# Interface edits in a minibinder against a B12-binding N-terminal domain-containing protein

The binder covers a largely helical surface of a B12-binding N-terminal domain-containing protein from Eubacterium, where exposed leucines lie beside acidic side chains. All structures and binding outcomes described here are predicted by computation, not measured.

Target sequence: MEFKVITNLMANLEEENLMLAIDEFLALNPSREEGLYVIEACRQGTEKVGTLFEAGEYFAGDLLLAGQLFREVKKRLEPVVGSGLDDLKSGAIALGPVYGDGQEDGNEIFRRLVEMAGFIVINPCCKGSLQHSTN

Starting binder, 67 residues: SAKYKIIILQLLIDAGIRLGYTKKEIRSILRKAEKKFSDEDFDNFYNKIKGMSPDEAFDYLMDQIYN

Predicted structure:
């Protein structure tokens, strides 16, 4: 099974073609392991959506749609891979460096959006960071 | 705030799907809204629509986006 096609369909938010590819895969009566590879290919697609959002090429709506599409894929593949994928995250999105005190509103907005789309928020620099002298 | 923006974008997704829009069409609607409106505009929209049904809110928001 070619991961790259599925990853690219997810990253481009091509729902119809993605669901067709998933249905063709399911018609082959795949193993659980093959199903988990497809899930990971989709997750890599949502991770690319997160990267495109960080780069300003994608917008908040794209992130929300990616999260919804990934949940739909996980549900469609449940008969092959079993339940319990609800906790599998779309990826991780890092917050940028914070250069001063008064800047939480932008980061909080971003954090909530990211979490609603199923991503883990990584915040390496803002709390307890040695780079931040005013904390 | 971004909280209200996220709520409105999710409302557009949920109502758009229920009303028969494809996700491709919904994506286009969301992109137009995000390019046209500031976070303050979304706060004002949220306050305007919170007494409306989801379908009434969708119609109102579509009018704001395309007019």
């Amino acid at each position: 099974m070619e991961f790259k096609v599925i990853t690219n369909l997810m990253a481009n938010l091509e729902e119809e073609n993605l669901m067709l590819a998933i249905d063709e895969f399911l018609a082959l009566n795949p193993s659980r392991e093959e199903g988990l590879y497809v899930i990971e290919a989709c997750r890599q697609g949502t991770e690319k959506v997160g990267t495109l959002f960080e780069a300003g090429e994608y917008f908040a709506g794209d992130l929300l749609l990616a999260g919804q599409l990934f949940r739909e894929v996980k549900k469609r593949l449940e008969p092959v891979v079993g339940s319990g994928l609800d906790d599998l995250k779309s990826g991780a999105i890092a917050l940028g460096p914070v250069y001063g005190d008064g800047q939480e509103d932008g980061n909080e907005i971003f954090r909530r959006l990211v979490e609603m789309a199923g991503f883990i928020v990584i915040n390496p620099c803002c709390k307890g960071s040695l780079q931040h002298s005013t904390n | 705030s971004a909280k209200y923006k996220i709520i409105i974008l999710q409302l557009l997704i949920d109502a758009g799907i229920r009303l028969g829009y494809t996700k491709k069409e919904i994506r286009s609607i969301l992109r137009k809204a995000e390019k046209k409106f500031s976070d303050e505009d979304f706060d004002n929209f949220y306050n305007k629509i919170k007494g409306m049904s989801p379908d009434e809110a969708f119609d109102y928001l579509m009018d704001q986006i395309y007019n």

In the starting design, binder helix 1 lays Ile6, Leu9 and Ile13 across target Leu113, Ala60, Leu64 and Leu65. On helix 2, Leu30 covers target Gly61 and Leu65, while Glu34 hydrogen-bonds to the backbone of Ala60 and Gly61. Binder Lys23, Arg27 and Arg31 form salt bridges, and Lys35 rests against target Phe59.

## Arg27Gln

For the Arg27Gln variant, binding to the target is predicted to improve. Arg27 forms a salt bridge with target Asp62, hydrogen-bonds to the Asn12 backbone and contacts Leu13 and Leu65. The shorter glutamine keeps Leu65 and hydrogen-bonds to Asp62. Binder Lys24 takes over the Asn12 bond and pairs with target Glu14, while Lys23 reaches Leu65, so the benefit may come partly from neighbours. This variant becomes the running best.

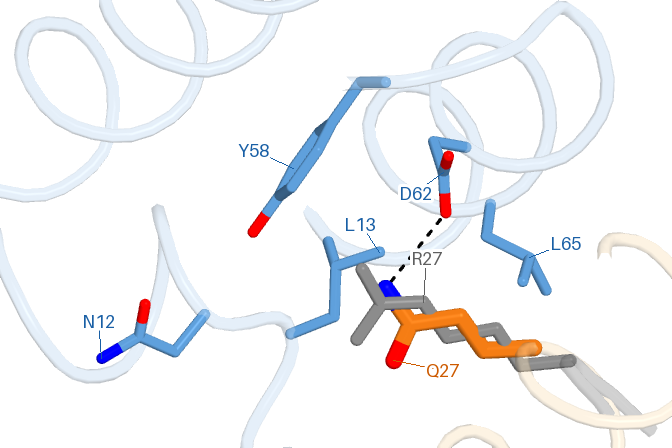
Arg27Gln, with the old side chain in gray, the new one in orange and target Asn12, Leu13, Tyr58, Asp62 and Leu65 in blue. Throughout, dashed lines are the polar contacts of just the one model drawn; the text counts only contacts that most of the models share.

## Asp14Ser

With Asp14Ser, the modelled association seems to hold. Asp14, on helix 1, only grazes target Gln68, and serine makes no lasting contact, which suggests a peripheral position. The edit is not carried forward.

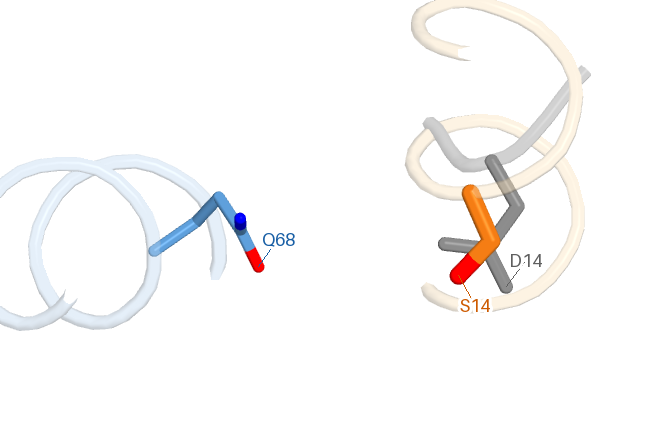
Asp14Ser beside target Gln68.

## Ile6Val and Glu34Gln

According to the structural model, Ile6Val with Glu34Gln greatly decreases binding. Val6 still meets target Leu113 and adds Ile109. Gln34 keeps only Phe59, losing the backbone hydrogen bonds to Ala60 and Gly61, and binder Leu9 parts from Ala60. A carboxylate suits backbone NH groups at the start of a helix, so its loss is a plausible cause, although the edits are not separated. Neither is kept.

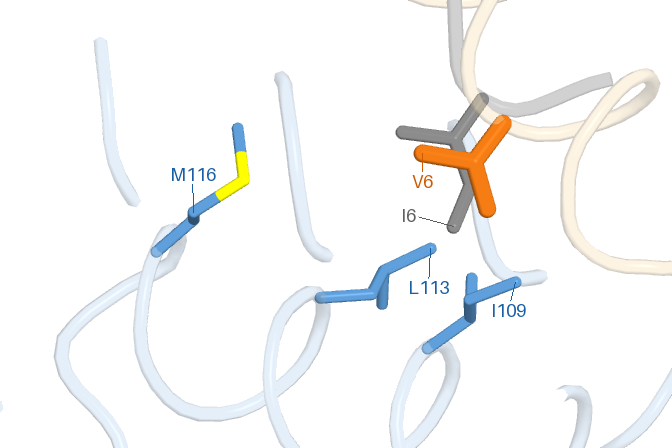
Ile6Val with target Ile109, Leu113 and Met116.

## Lys23Leu

For the Lys23Leu variant, the interface is predicted to bind better. Lys23 forms salt bridges with target Glu15 and Glu72. Leucine gives these up but stays against Glu15, hydrogen-bonds to it through the binder backbone and reaches Leu69. Binder Gln10 and Ile17 gain target Met116 and Gln68, respectively, while Glu34 loses Phe59. Nonpolar packing may be worth more here than salt bridges that compete with water. The edit joins Arg27Gln in the running best.

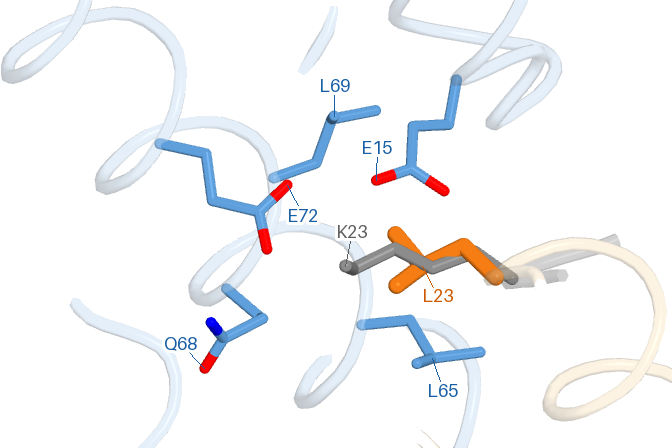
Lys23Leu among target Glu15, Leu65, Gln68, Leu69 and Glu72.

## Thr22Gln and Leu23Val

With Thr22Gln and Leu23Val, the predicted association deteriorates sharply. In the running best, loop residue Thr22 brushes target Glu15, and Leu23 contacts Glu15 and Leu69. The variant cannot be placed reliably on the target. Valine is shorter and less suited to a helix than leucine, but either edit could be responsible, and both are dropped.

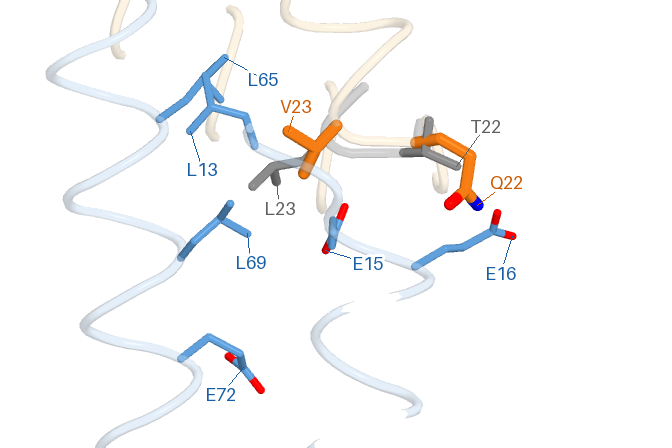
Leu23Val and Thr22Gln near target Glu15, Leu65, Leu69 and Glu72.

## Arg31Asn

In the model, Arg31Asn greatly decreases binding. Arg31, on helix 2, forms a salt bridge with target Asp62, and with asparagine no dependable binding geometry emerges. A short, neutral side chain probably cannot replace that charge pair. Arg31 stays.

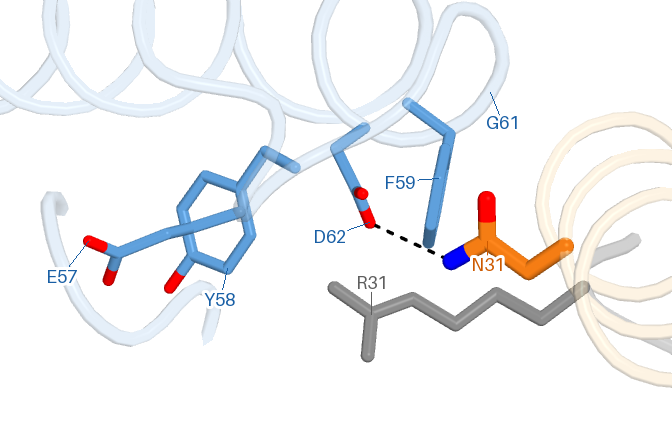
Arg31Asn with target Glu57, Tyr58, Phe59, Gly61 and Asp62.

## Leu9Gly and Ile26Val

For the variant with Leu9Gly and Ile26Val, computed binding is far worse. Leu9 rests on target Ala60 and Ile26 skims Leu65, whereas the variant's position is uncertain. Glycine removes a nonpolar side chain and tends to destabilize helices, though a contribution from Val26 cannot be excluded. Neither edit is retained.

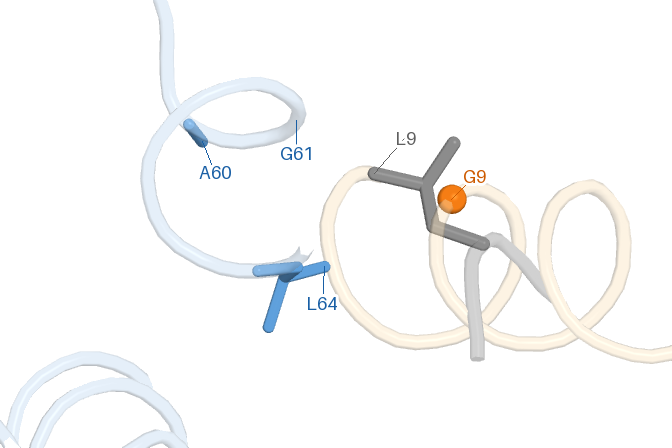
Leu9Gly opposite target Ala60, Gly61 and Leu64.

## Glu34Leu

With Glu34Leu, the modelled association seems to deteriorate severely. Glu34 hydrogen-bonds to the backbone of target Ala60 and Gly61, which a leucine side chain cannot do, and the variant finds no well-defined placement. This single edit supports the view that those bonds anchor helix 2. Glutamate remains.

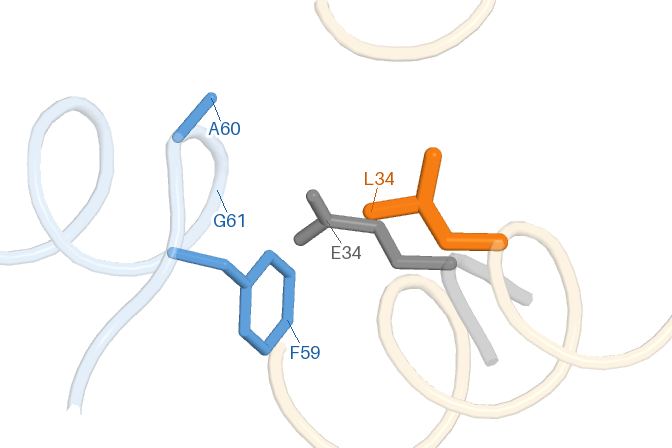
Glu34Leu beside target Phe59, Ala60 and Gly61.

## Leu9Thr

According to the structural model, Leu9Thr decreases binding. Threonine contacts target Leu64 in place of Ala60. Binder Ile6 gains target Leu64 and Phe110, and Ile7 gains Ile109, but Gln10 loses Met116 and Glu34 loses its backbone hydrogen bonds. Leucine on helix 1 may therefore help seat helix 2 as well. The running best is unchanged.

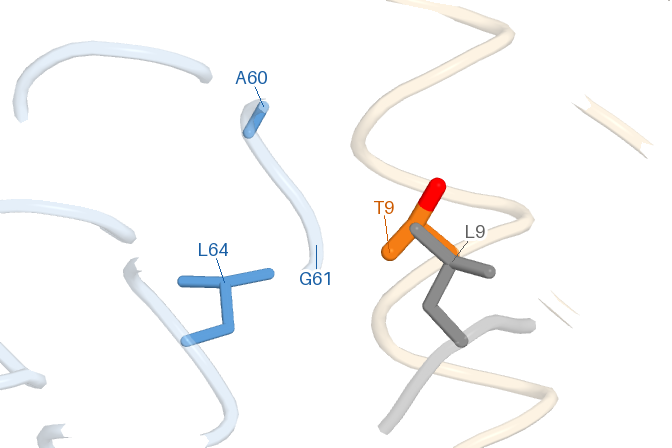
Leu9Thr with target Ala60, Gly61 and Leu64.

## Gln27Glu

For the Gln27Glu variant, the interface is predicted to bind far worse. Gln27 hydrogen-bonds to target Asp62 and lies against Leu65, while the variant yields no trustworthy complex. Glutamate has nearly the same shape but replaces a hydrogen-bond donor with a negative charge, which probably repels Asp62. The edit is dropped.

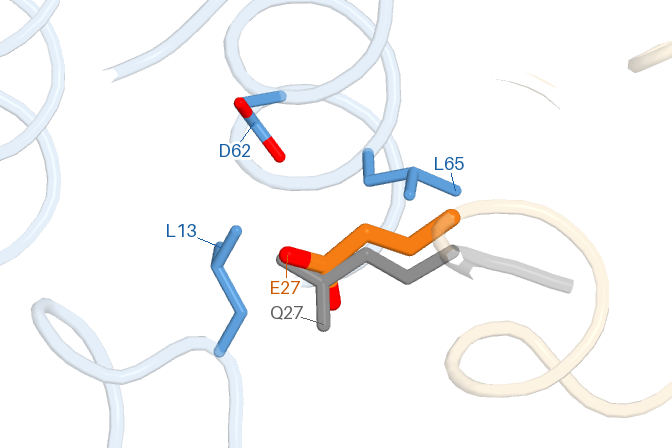
Gln27Glu facing target Leu13, Asp62 and Leu65.

## Ala2Phe and Gln10Arg

With Ala2Phe and Gln10Arg, the computed association weakens greatly. Ala2, in a loop, makes only glancing contact with target Ile109, and Gln10 on helix 1 meets Met116. Both replacements are bulkier, but the variant has no reliable placement and the contacts do not explain the loss. Neither is kept.

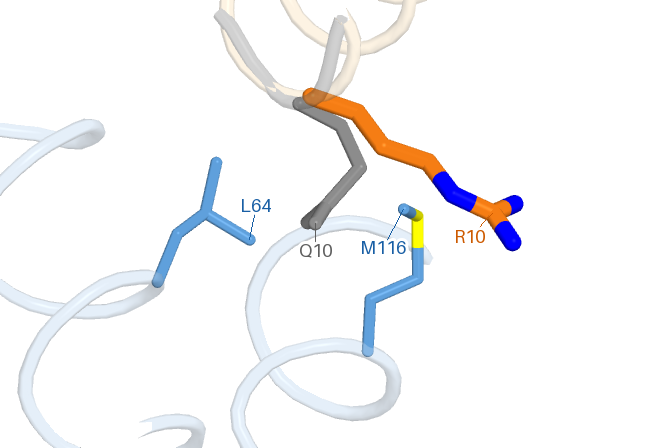
Gln10Arg near target Leu64 and Met116, with the variant laid onto the earlier design's pose.

## Ile6Asp and Ser28Ala

In the model, Ile6Asp with Ser28Ala increases binding. Ile6 contacts target Leu113 and Met116, whereas Asp6 only grazes Ala60 and Leu64. Position 28, on helix 2, has no persistent target contact in either form. The binder shifts, and Leu23 loses its backbone hydrogen bond to target Glu15.

The contacts do not account for the gain. Alanine favors helices and aspartate could encourage the new orientation, but neither edit can be credited alone. Both join Arg27Gln and Lys23Leu in the running best.

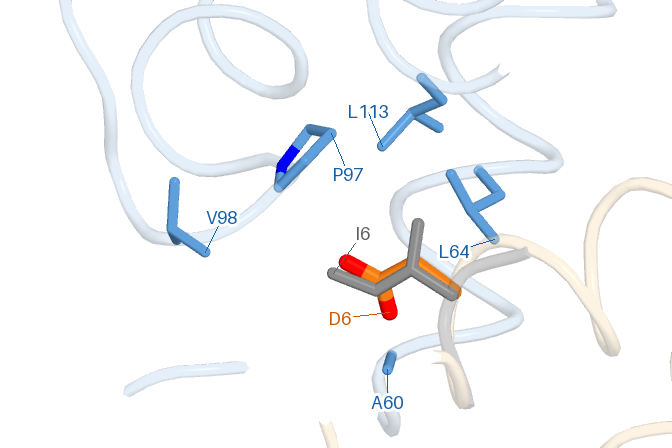
Ile6Asp with target Ala60, Leu64, Pro97, Val98 and Leu113, the old binder laid onto the new pose.

## Leu23Lys and Gln27Arg

For the variant with Leu23Lys and Gln27Arg, predicted binding is worse. These starting residues recover their salt bridges, Lys23 with target Glu15 and Glu72, and Arg27 with Asp62. However, the binder moves, position 23 leaves target Leu69, and binder Lys24 parts from Glu14. The restored charge pairs apparently do not compensate, and the running best stands.

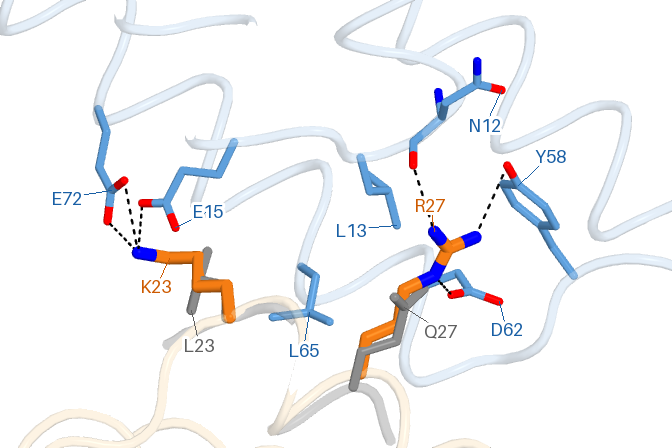
Gln27Arg and Leu23Lys with target Asn12, Glu15, Tyr58, Asp62, Leu65 and Glu72.

## Gln27Arg

With Gln27Arg alone, the modelled association seems to hold. Arginine keeps target Leu65, pairs with Asp62 and adds Leu13 and the Asn12 backbone, while the binder shifts and its Lys24 loses Glu14. These changes may offset each other, and glutamine's earlier advantage appears to depend on the surrounding sequence. The result also points to Lys23 as the main liability in the preceding variant. Gln27 stays.

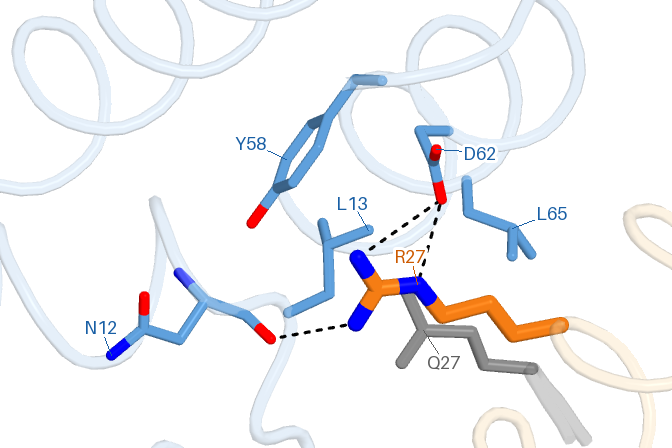
Gln27Arg among target Asn12, Leu13, Tyr58, Asp62 and Leu65.

## Gln27Phe

According to the structural model, Gln27Phe greatly decreases binding. The binder no longer settles into a clear position. Phenylalanine cannot reproduce glutamine's hydrogen bond to target Asp62, and its ring may crowd Leu65. The edit is not kept.

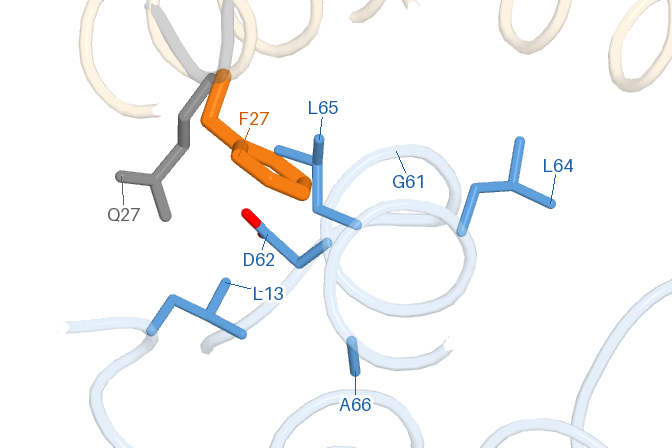
Gln27Phe near target Leu13, Gly61, Asp62 and Leu65, with the variant laid onto the earlier design's pose.

## Ile13Glu and Leu30Met

For the variant with Ile13Glu and Leu30Met, binding is expected to be far worse. Ile13 covers target Leu64 and Leu65, and Leu30 covers Gly61 and Leu65; the new contacts cannot be assigned with confidence. Burying a charge against leucines is probably costly, though methionine may also fit poorly. Both edits are dropped.

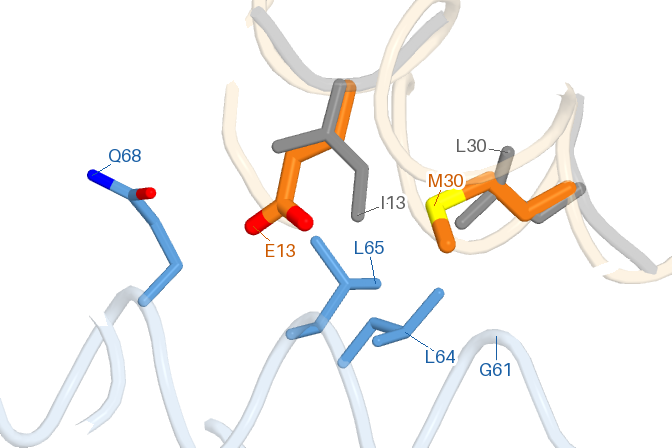
Ile13Glu and Leu30Met with target Gly61, Leu64, Leu65 and Gln68, the variant laid onto the earlier design's pose.

## Gln27Val

With Gln27Val, the predicted association deteriorates sharply. Gln27 meets target Asp62 and Leu65, but valine leaves the complex poorly defined. Since small and large nonpolar residues both fare badly, the missing bond to Asp62 is a likelier explanation than size alone. Glutamine is retained.

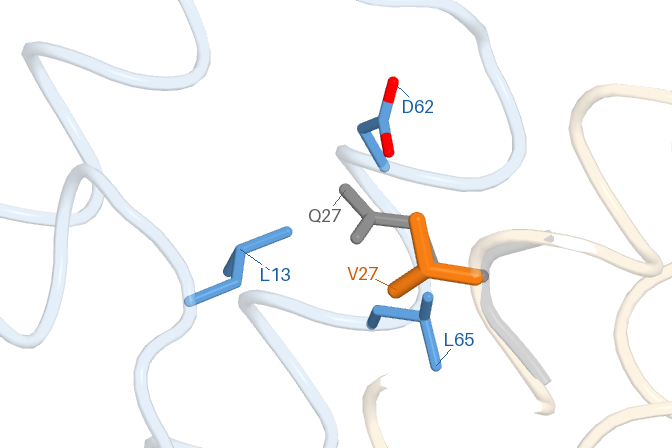
Gln27Val beside target Leu13, Asp62 and Leu65, with the variant laid onto the earlier design's pose.

## Leu30Tyr

In the model, Leu30Tyr greatly decreases binding. Leu30 lies against target Leu65 and Gly61, whose lack of a side chain permits a close approach. Tyrosine gives no credible bound arrangement, probably because its ring and hydroxyl do not fit this space. Leu30 stays.

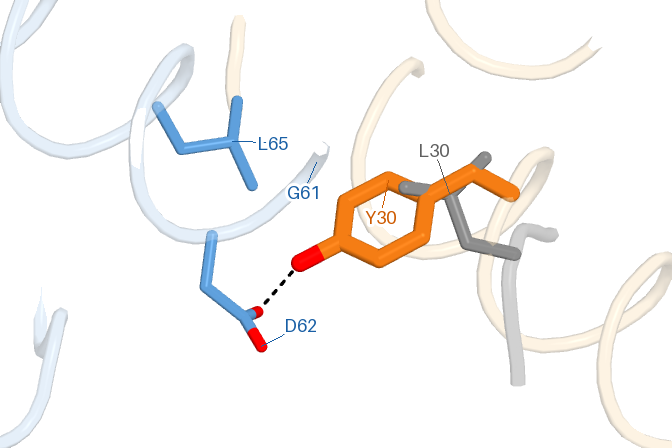
Leu30Tyr opposite target Gly61, Asp62 and Leu65.

## Leu23Lys and Ile49Val

For the variant with Leu23Lys and Ile49Val, computed binding is worse. Lys23 again trades target Leu69 for salt bridges with Glu15 and Glu72. The binder shifts, bringing Ile26 against target Leu65 and Arg31 against Tyr58. Position 49, on helix 3, makes no lasting target contact before or after, so lysine is the likelier cause, in line with the earlier comparisons. Neither edit is carried forward.

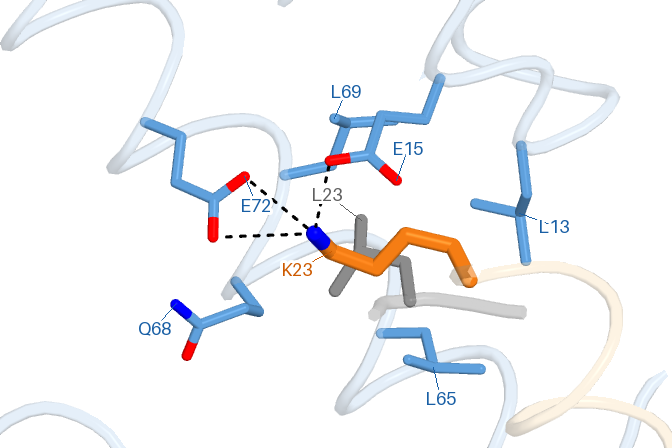
Leu23Lys with target Glu15, Leu65, Gln68, Leu69 and Glu72.

## The final design

The best design overall carries Ile6Asp, Lys23Leu, Arg27Gln and Ser28Ala. It is predicted to bind far better than the starting design, and its interface is modelled with confidence.

Final sequence: SAKYKDIILQLLIDAGIRLGYTLKEIQAILRKAEKKFSDEDFDNFYNKIKGMSPDEAFDYLMDQIYN

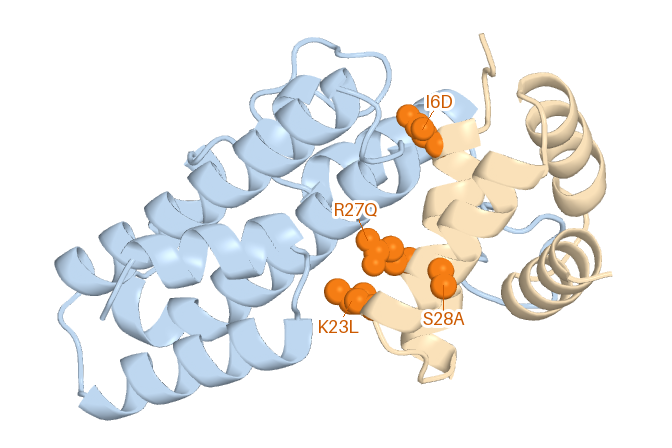
The final complex, with the target in pale blue, the binder in pale orange and side chains that differ from the start as orange spheres.

## What this target wants from a binder

The predictions favor an aliphatic core, with binder Leu9, Ile13 and Leu30 covering target Ala60, Gly61, Leu64 and Leu65. At binder position 23 they prefer leucine, which reaches target Leu69, to lysine, despite the nearby glutamates.

Around this core they favor specific polar partners: binder Glu34 for the backbone of target Ala60 and Gly61, Arg31 for target Asp62, and a hydrogen-bond donor at position 27, glutamine or arginine, for the same aspartate. With Gln27, binder Lys24 also pairs with target Glu14. Binder Asp6 and Ala28 are favored together, for reasons the contacts leave open.

The models argue against acidic or nonpolar residues at binder position 27, threonine at 9, tyrosine at 30, asparagine at 31 and loss of the carboxylate at 34. Added salt bridges do not by themselves improve predicted binding on this surface.